# Fitting a minibinder to the helices of L-dopachrome isomerase

The surface covered by this binder is a mostly helical patch on L-dopachrome isomerase from Echinacea, where nonpolar side chains lie among charged ones, many of them acidic. An 89-residue minibinder meets it with its second helix, its second strand and a loop.

Target sequence: MPLIVINTNIQKSLIPEGFLKGFTKVYSEAVGREEKAINCSLFSGVEMIKNGTDDPACVITIQHTISQDTDGRRATNKILLDYMQTQLKLTDDIMTRFNVVFLTPGRDEIGTSTGLLCDKK

Starting binder: MDEEELAKYIEKELRKVLEKIGDKEELTLKIYLGKDYDLEKILAALKVYKAFKEMLKKKGFSSVELSRILRDKDGNVYVVIEARRKKSN

Structure prediction before any mutation:
């Protein structure tokens, strides 16, 4: 169950239609999970300071109970950021202000409406 | 390109590389994906990368990296894959 949050100070009006759906497709292909299993939220227009300025920035937090190997995470990071740069029409300099955070919570660290994601303990 | 055409293309490109890799310690592969950068090319790049990673890992490469998606001035799109064998200590 991938849980993804995108936080950016980029305004909603600058984010093209279908951006989040395309992001989901790229992530789905990168990690081999069905799109229906990926939960993604976009928080645009939020206030952000990075390296002392309010220039465009983004933090993508990916929580997925199954971890990729290092080469897989490098590929996922590169492709997702390339997708975002292209879709948002950003310079290479601004892309240095984009970060992907990969977290691997245990199945017992994710709550559901009926308990925990794990079915023991 | 539909999924069946892409799969056949990937198999063909894999075969070419398998015939040439021998005992090479390092490889740089540039695999053509088609014209005009778009979402379809990104998805194709990932499918090509995953297939090559699986094959090259089986052939003893310890590192298989998606280096970049290359676009030339004519609009041709490539995925660049770099692979390295683990050196003995």
């Amino acid at each position: 169950m991938p849980l993804i949050v995108i936080n950016t100070n980029i305004q909603k009006s600058l984010i093209p239609e279908g951006f989040l759906k395309g992001f989901t497709k790229v992530y789905s292909e990168a990690v081999g999970r069905e799109e229906k299993a990926i939960n993604c939220s976009l928080f645009s227009g939020v206030e952000m300071i990075k390296n002392g300025t309010d220039d465009p920035a983004c933090v993508i937090t990916i929580q997925h109970t199954i971890s990729q190997d290092t080469d897989g995470r490098r590929a996922t990071n590169k492709i997702l950021l390339d997708y975002m740069q292209t879709q948002l029409k950003l310079t290479d300099d601004i892309m240095t202000r984009f970060n992907v955070v990969f977290l691997t919570p245990g199945r017992d660290e994710i709550g559901t409406s009926t308990g925990l994601l794990c079915d023991k303990k | 390109m539909d999924e069946e055409e892409l799969a056949k293309y990937i198999e063909k490109e894999l075969r070419k590389v398998l015939e040439k890799i021998g005992d090479k310690e390092e490889l740089t592969l540039k695999i053509y994906l088609g014209k005009d950068y778009d979402l379809e090319k990104i998805l194709a790049a990932l499918k090509v990368y995953k297939a090559f990673k699986e094959m090259l890992k089986k052939k003893g490469f310890s590192s298989v990296e998606l280096s970049r998606i290359l676009r030339d001035k004519d609009g041709n799109v490539y995925v660049v894959i770099e692979a390295r064998r683990k050196k003995s200590n």

All structures and binding outcomes here are computed predictions; none comes from an experiment. Each variant is made from, and compared with, the best design so far, called the template. Mutations are always in the binder.

## The helix facing the target's Glu29

Q: The binder's Leu43 rests against the target's Glu29. Would you keep the L43F variant or drop it?

A: Drop it; predicted binding suffers. The variant has no reliable placement on the target, so we can only guess that the rigid ring fits less well than leucine.

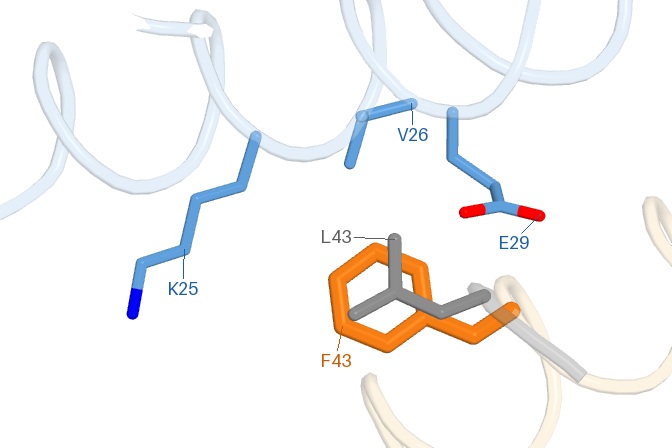
L43F, with the old side chain in gray, the new one in orange, and the target's Lys25, Val26 and Glu29 in blue. The close-ups each come from a single predicted structure, whose polar contacts are dashed; the text counts only contacts that most of the models share.

Q: The binder's Lys47 lies against the target's Glu29 and forms a salt bridge with it. So if I introduce K47R, does binding go down?

A: No, it is predicted to hold about steady. Arginine preserves the contact and the salt bridge, suggesting that either long, positive side chain serves. The template keeps lysine.

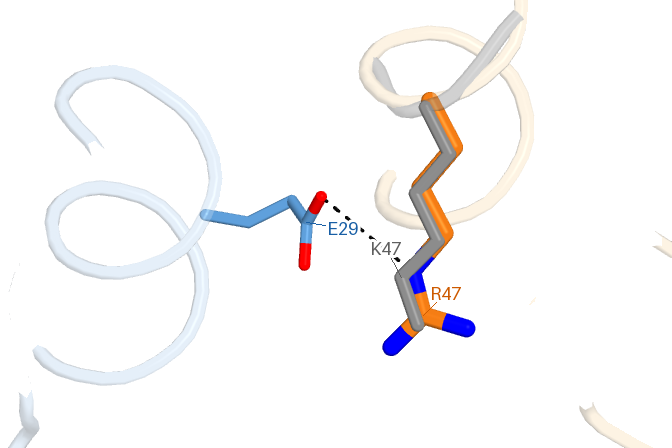
K47R beside the target's Glu29.

Q: The binder's Leu46 nestles among the target's Glu29, Ala30 and Ile79. What consequence does L46E have for binding?

A: Predicted binding becomes much weaker, and no dependable bound structure emerges. Glutamate probably pays twice, bringing a charge into a nonpolar spot and sitting near the target's negative Glu29.

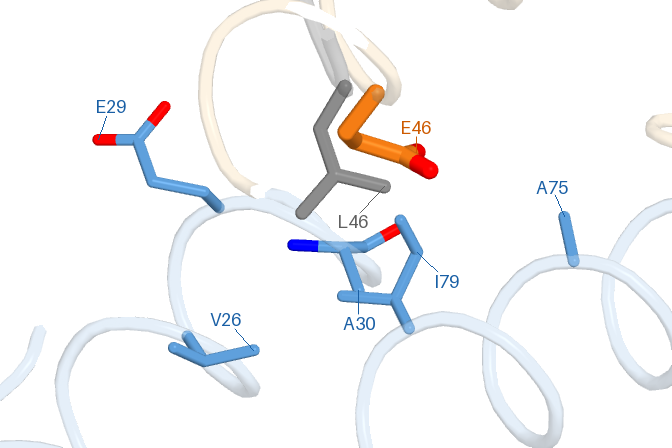
L46E among the target's Val26, Glu29, Ala30, Ala75 and Ile79.

## Strand and helix around the target's Ile79

Q: On the binder's strand, Leu66 touches the target's Ala75 and Ile79. If you tried L66F, what outcome would you anticipate?

A: A decline in predicted binding. The new contacts are uncertain, but phenylalanine may be too bulky for the space between the strand and the target's helix.

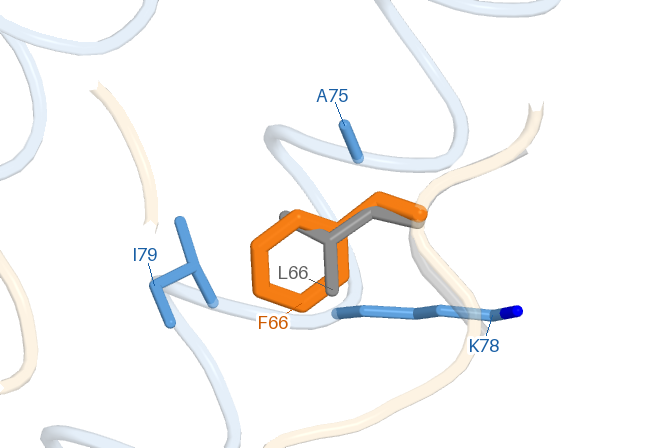
L66F near the target's Ala75, Lys78 and Ile79.

Q: Back on the binder's helix, Leu46 contacts the target's Glu29, Ala30 and Ile79. Relative to the template, would L46F be expected to raise or lower binding?

A: Lower it, most likely, and by a lot. The complex cannot be modelled with confidence. Since phenylalanine is also hydrophobic, size and shape seem to matter here as well as polarity.

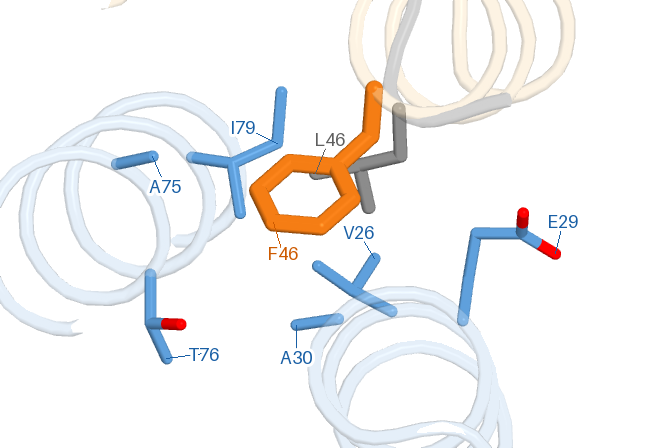
L46F with the target's Val26, Glu29, Ala30, Ala75, Thr76 and Ile79.

## The target's acidic Glu29 and Asp82

Q: The binder's Lys47 pairs its charge with the target's Glu29. Would you keep the K47H variant or drop it?

A: Drop it; computed binding falls, and the binder's position becomes uncertain. Histidine is shorter than lysine or arginine and mostly uncharged at neutral pH, so it probably cannot sustain their salt bridge.

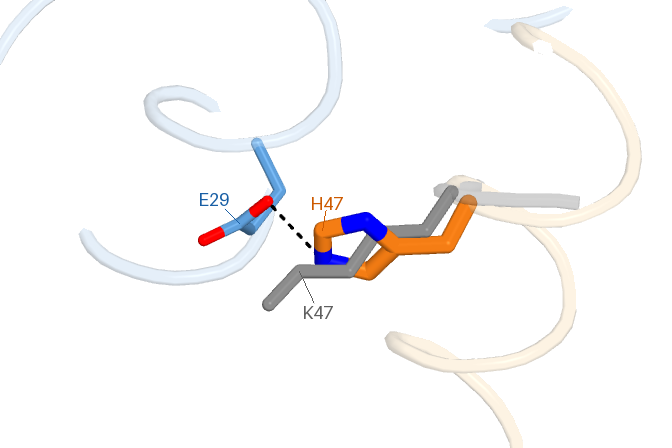
K47H beside the target's Glu29.

Q: In the binder's loop, Tyr37 hydrogen-bonds to the target's Asp82 and leans on its Thr86. So if I introduce Y37I, does binding go down?

A: Yes, it drops in the prediction. There is no trustworthy structure to inspect, but isoleucine lacks tyrosine's reach and hydroxyl group, so losing the hydrogen bond is a plausible cause.

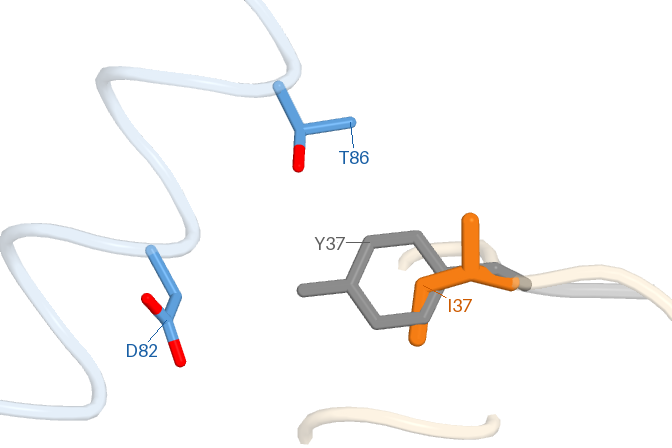
Y37I near the target's Asp82 and Thr86.

## Along the target's helix from Ala75 to Thr86

Q: The template is still the starting design, with Leu66 against the target's Ala75 and Ile79. What consequence does L66I have for binding?

A: Predicted binding becomes stronger, and this variant becomes the template. Ile66 touches the same target residues, while the binder's Ile69 gains a contact with the target's Asp82. Isoleucine branches close to the backbone, a shape that suits strands, so it may steady this one without phenylalanine's bulk.

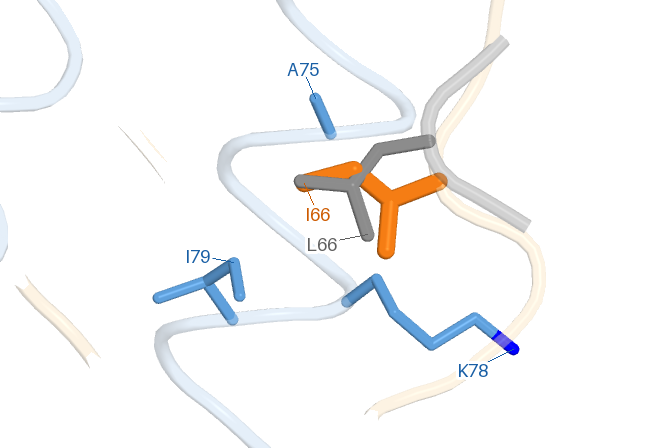
L66I near the target's Ala75, Lys78 and Ile79.

Q: On the binder's helix, Ile42 contacts the target's Val26 and Tyr83. If you tried I42M, what outcome would you anticipate?

A: A large improvement in predicted binding, so the template now carries I42M/L66I. Met42 leaves the target's Val26 and lies against its Ile79, Asp82, Tyr83 and Thr86. The longer, flexible side chain probably follows this helix more closely.

Other contacts shift too. The binder's Tyr37 now leans on the target's Asp82 instead of Thr86, and the binder's Lys50 settles against the target's Glu29. The gain comes despite the binder losing its Lys57 salt bridge to the target's Asp71 and its Ser67 backbone hydrogen bond to the target's Lys78.

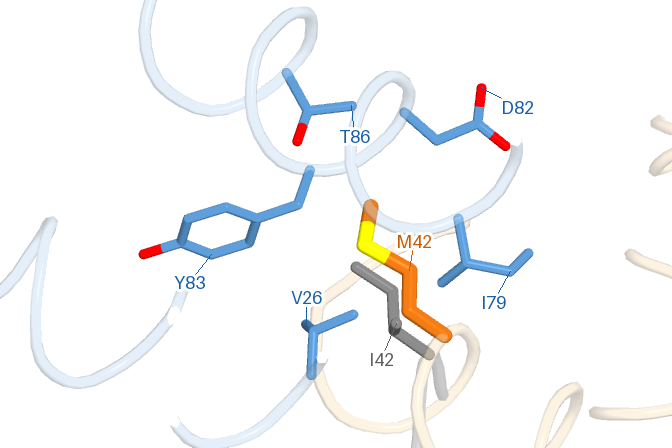
I42M with the target's Val26, Ile79, Asp82, Tyr83 and Thr86.

## Near the target's Val26 and Tyr83

Q: In this template, the binder's Leu43 lies across the target's Lys25, Val26 and Glu29. Would L43K be expected to raise or lower binding?

A: Lower it sharply, the prediction says. Lys43 touches only the target's Glu29, without forming a salt bridge. The binder's Met42 also loses the target's Asp82, and its Leu46 loses the target's Val26. Leucine's nonpolar coverage seems more valuable than a positive charge here.

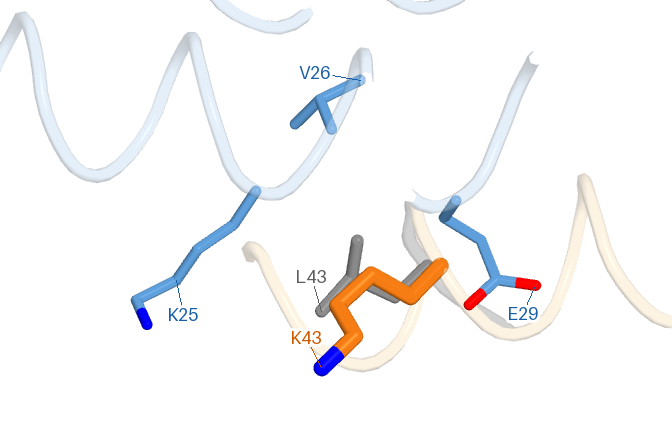
L43K beside the target's Lys25, Val26 and Glu29.

Q: The binder's Met42 reaches the target's Ile79, Asp82, Tyr83 and Thr86. Would you keep the M42V variant or drop it?

A: Drop it; modelled binding suffers badly. Val42 touches only the target's Val26. The binder's Tyr37 shifts its packing from the target's Asp82 back to Thr86, its Lys57 regains the target's Asp71, and its Glu65 presses on the target's Arg74, but these do not compensate. Valine, even shorter than isoleucine, apparently cannot span the gap that methionine fills.

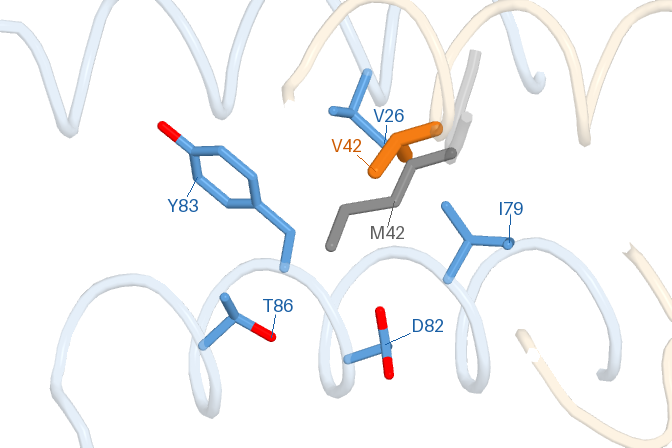
M42V with the target's Val26, Ile79, Asp82, Tyr83 and Thr86.

## Backbone contacts at the target's Asp71 and Glu29

Q: On the binder's helix, Tyr49 hydrogen-bonds to the backbone of the target's Asp71 and covers its Ala75. So if I introduce Y49A, does binding go down?

A: Yes, predicted binding drops steeply, leaving no convincing bound arrangement. Alanine has neither ring nor hydroxyl, so it presumably gives up both interactions, though this variant cannot tell us which matters more.

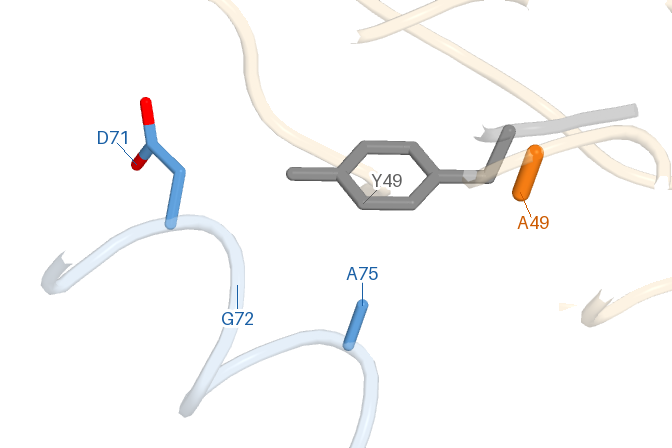
Y49A, laid onto the template's pose, near the target's Asp71, Gly72 and Ala75.

Q: The binder's Lys50 rests on the target's Glu29, forming a salt bridge with its side chain and a hydrogen bond with its backbone. What consequence does K50E have?

A: Computed binding becomes far weaker. Glu50 loses those interactions and only grazes the target's Ala30, while the binder's Met42 loses the target's Asp82. Reversing the charge probably turns attraction into repulsion, and it also removes a hydrogen bond donor.

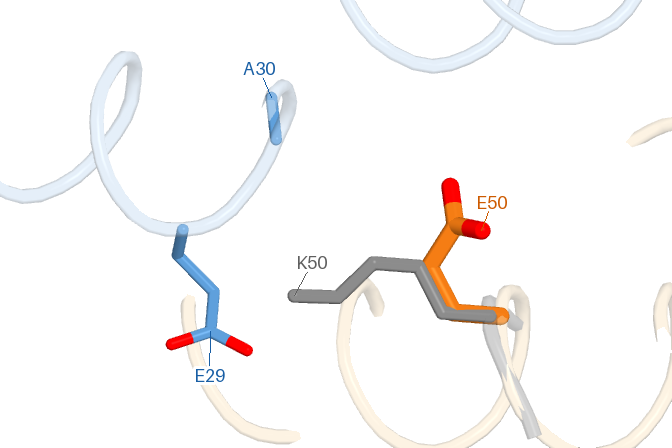
K50E beside the target's Glu29 and Ala30.

## Across the patch from the target's Lys25 to Asp69

Q: The binder's Leu43 still covers the target's Lys25, Val26 and Glu29. If you tried L43E, what outcome would you anticipate?

A: A steep decline in predicted binding. Glu43 keeps only the target's Glu29, which loses its salt bridge with the binder's Lys47 and its packing with Lys50. The binder's Leu39 picks up the target's Lys25, but its Met42 loses the target's Asp82. Repulsion may contribute, yet lysine also fares badly here, pointing to lost nonpolar contact as the shared cause.

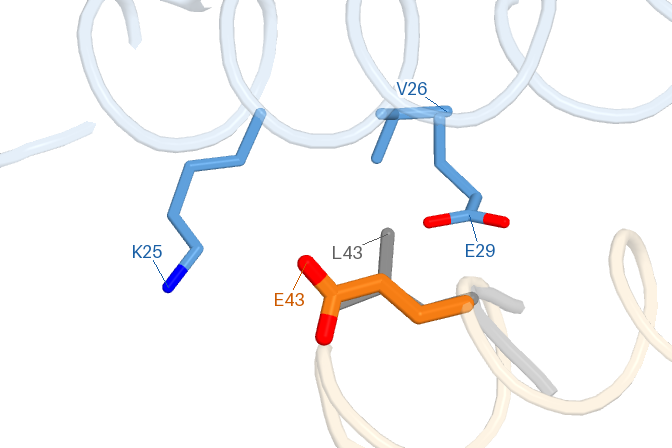
L43E beside the target's Lys25, Val26 and Glu29.

Q: Farther along the binder's helix, Lys57 now forms a salt bridge with Asp69 in a target loop. Would K57R be expected to raise or lower binding?

A: Neither; predicted binding stays about the same. Arg57 makes the same salt bridge, so the positive charge probably matters more than the group carrying it. The template keeps lysine.

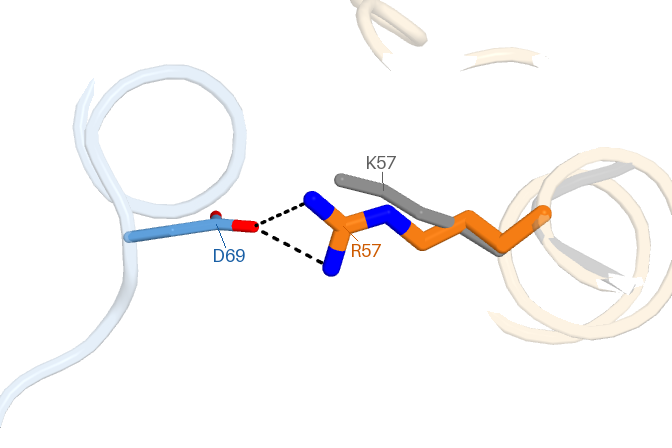
K57R beside the target's Asp69.

Q: With I42M/L66I in place, the binder's Leu46 touches the target's Val26, Glu29, Ala30 and Ile79. Would you keep or drop L46F on this template?

A: Drop it; predicted binding again suffers greatly, with no reliable placement on the target. The same result on both templates suggests that this site has too little room for the ring.

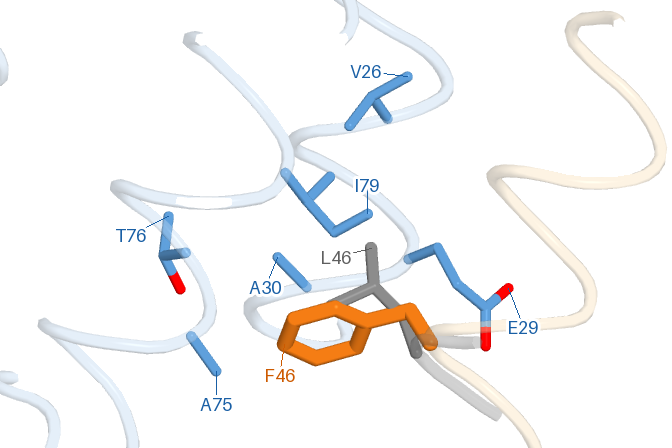
L46F among the target's Val26, Glu29, Ala30, Ala75, Thr76 and Ile79.

## The whole interface

The best design overall is I42M/L66I. It is predicted to bind far better than the starting design, and its interface is modelled with confidence.

Final binder: MDEEELAKYIEKELRKVLEKIGDKEELTLKIYLGKDYDLEKMLAALKVYKAFKEMLKKKGFSSVEISRILRDKDGNVYVVIEARRKKSN

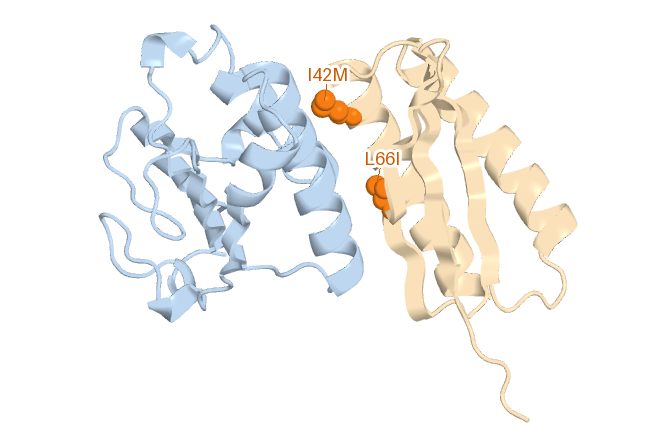
The final complex, with the target in pale blue, the binder in pale orange, and the I42M/L66I side chains as orange spheres.

The predictions favor a nonpolar center with closely fitted shapes. Binder position 42 does best with methionine, which reaches the target's helix from Ile79 to Thr86. Binder positions 43 and 46 favor leucine against the target's Val26 and its neighbors, and strand position 66 favors isoleucine over the target's Ala75, Lys78 and Ile79.

Around that center, they favor tyrosines at binder positions 37 and 49, hydrogen-bonding to the target's Asp82 and the backbone of its Asp71. Long, positive side chains suit binder positions 47 and 50, facing the target's Glu29, and appear at 53 and 57, facing its Asp69. Arginine does about as well as lysine at 47 and 57.

In the binder, the predictions argue against phenylalanine at 43, 46 or 66, either charge at 43, an acid at 46 or 50, and shorter side chains at 37, 42, 47 or 49.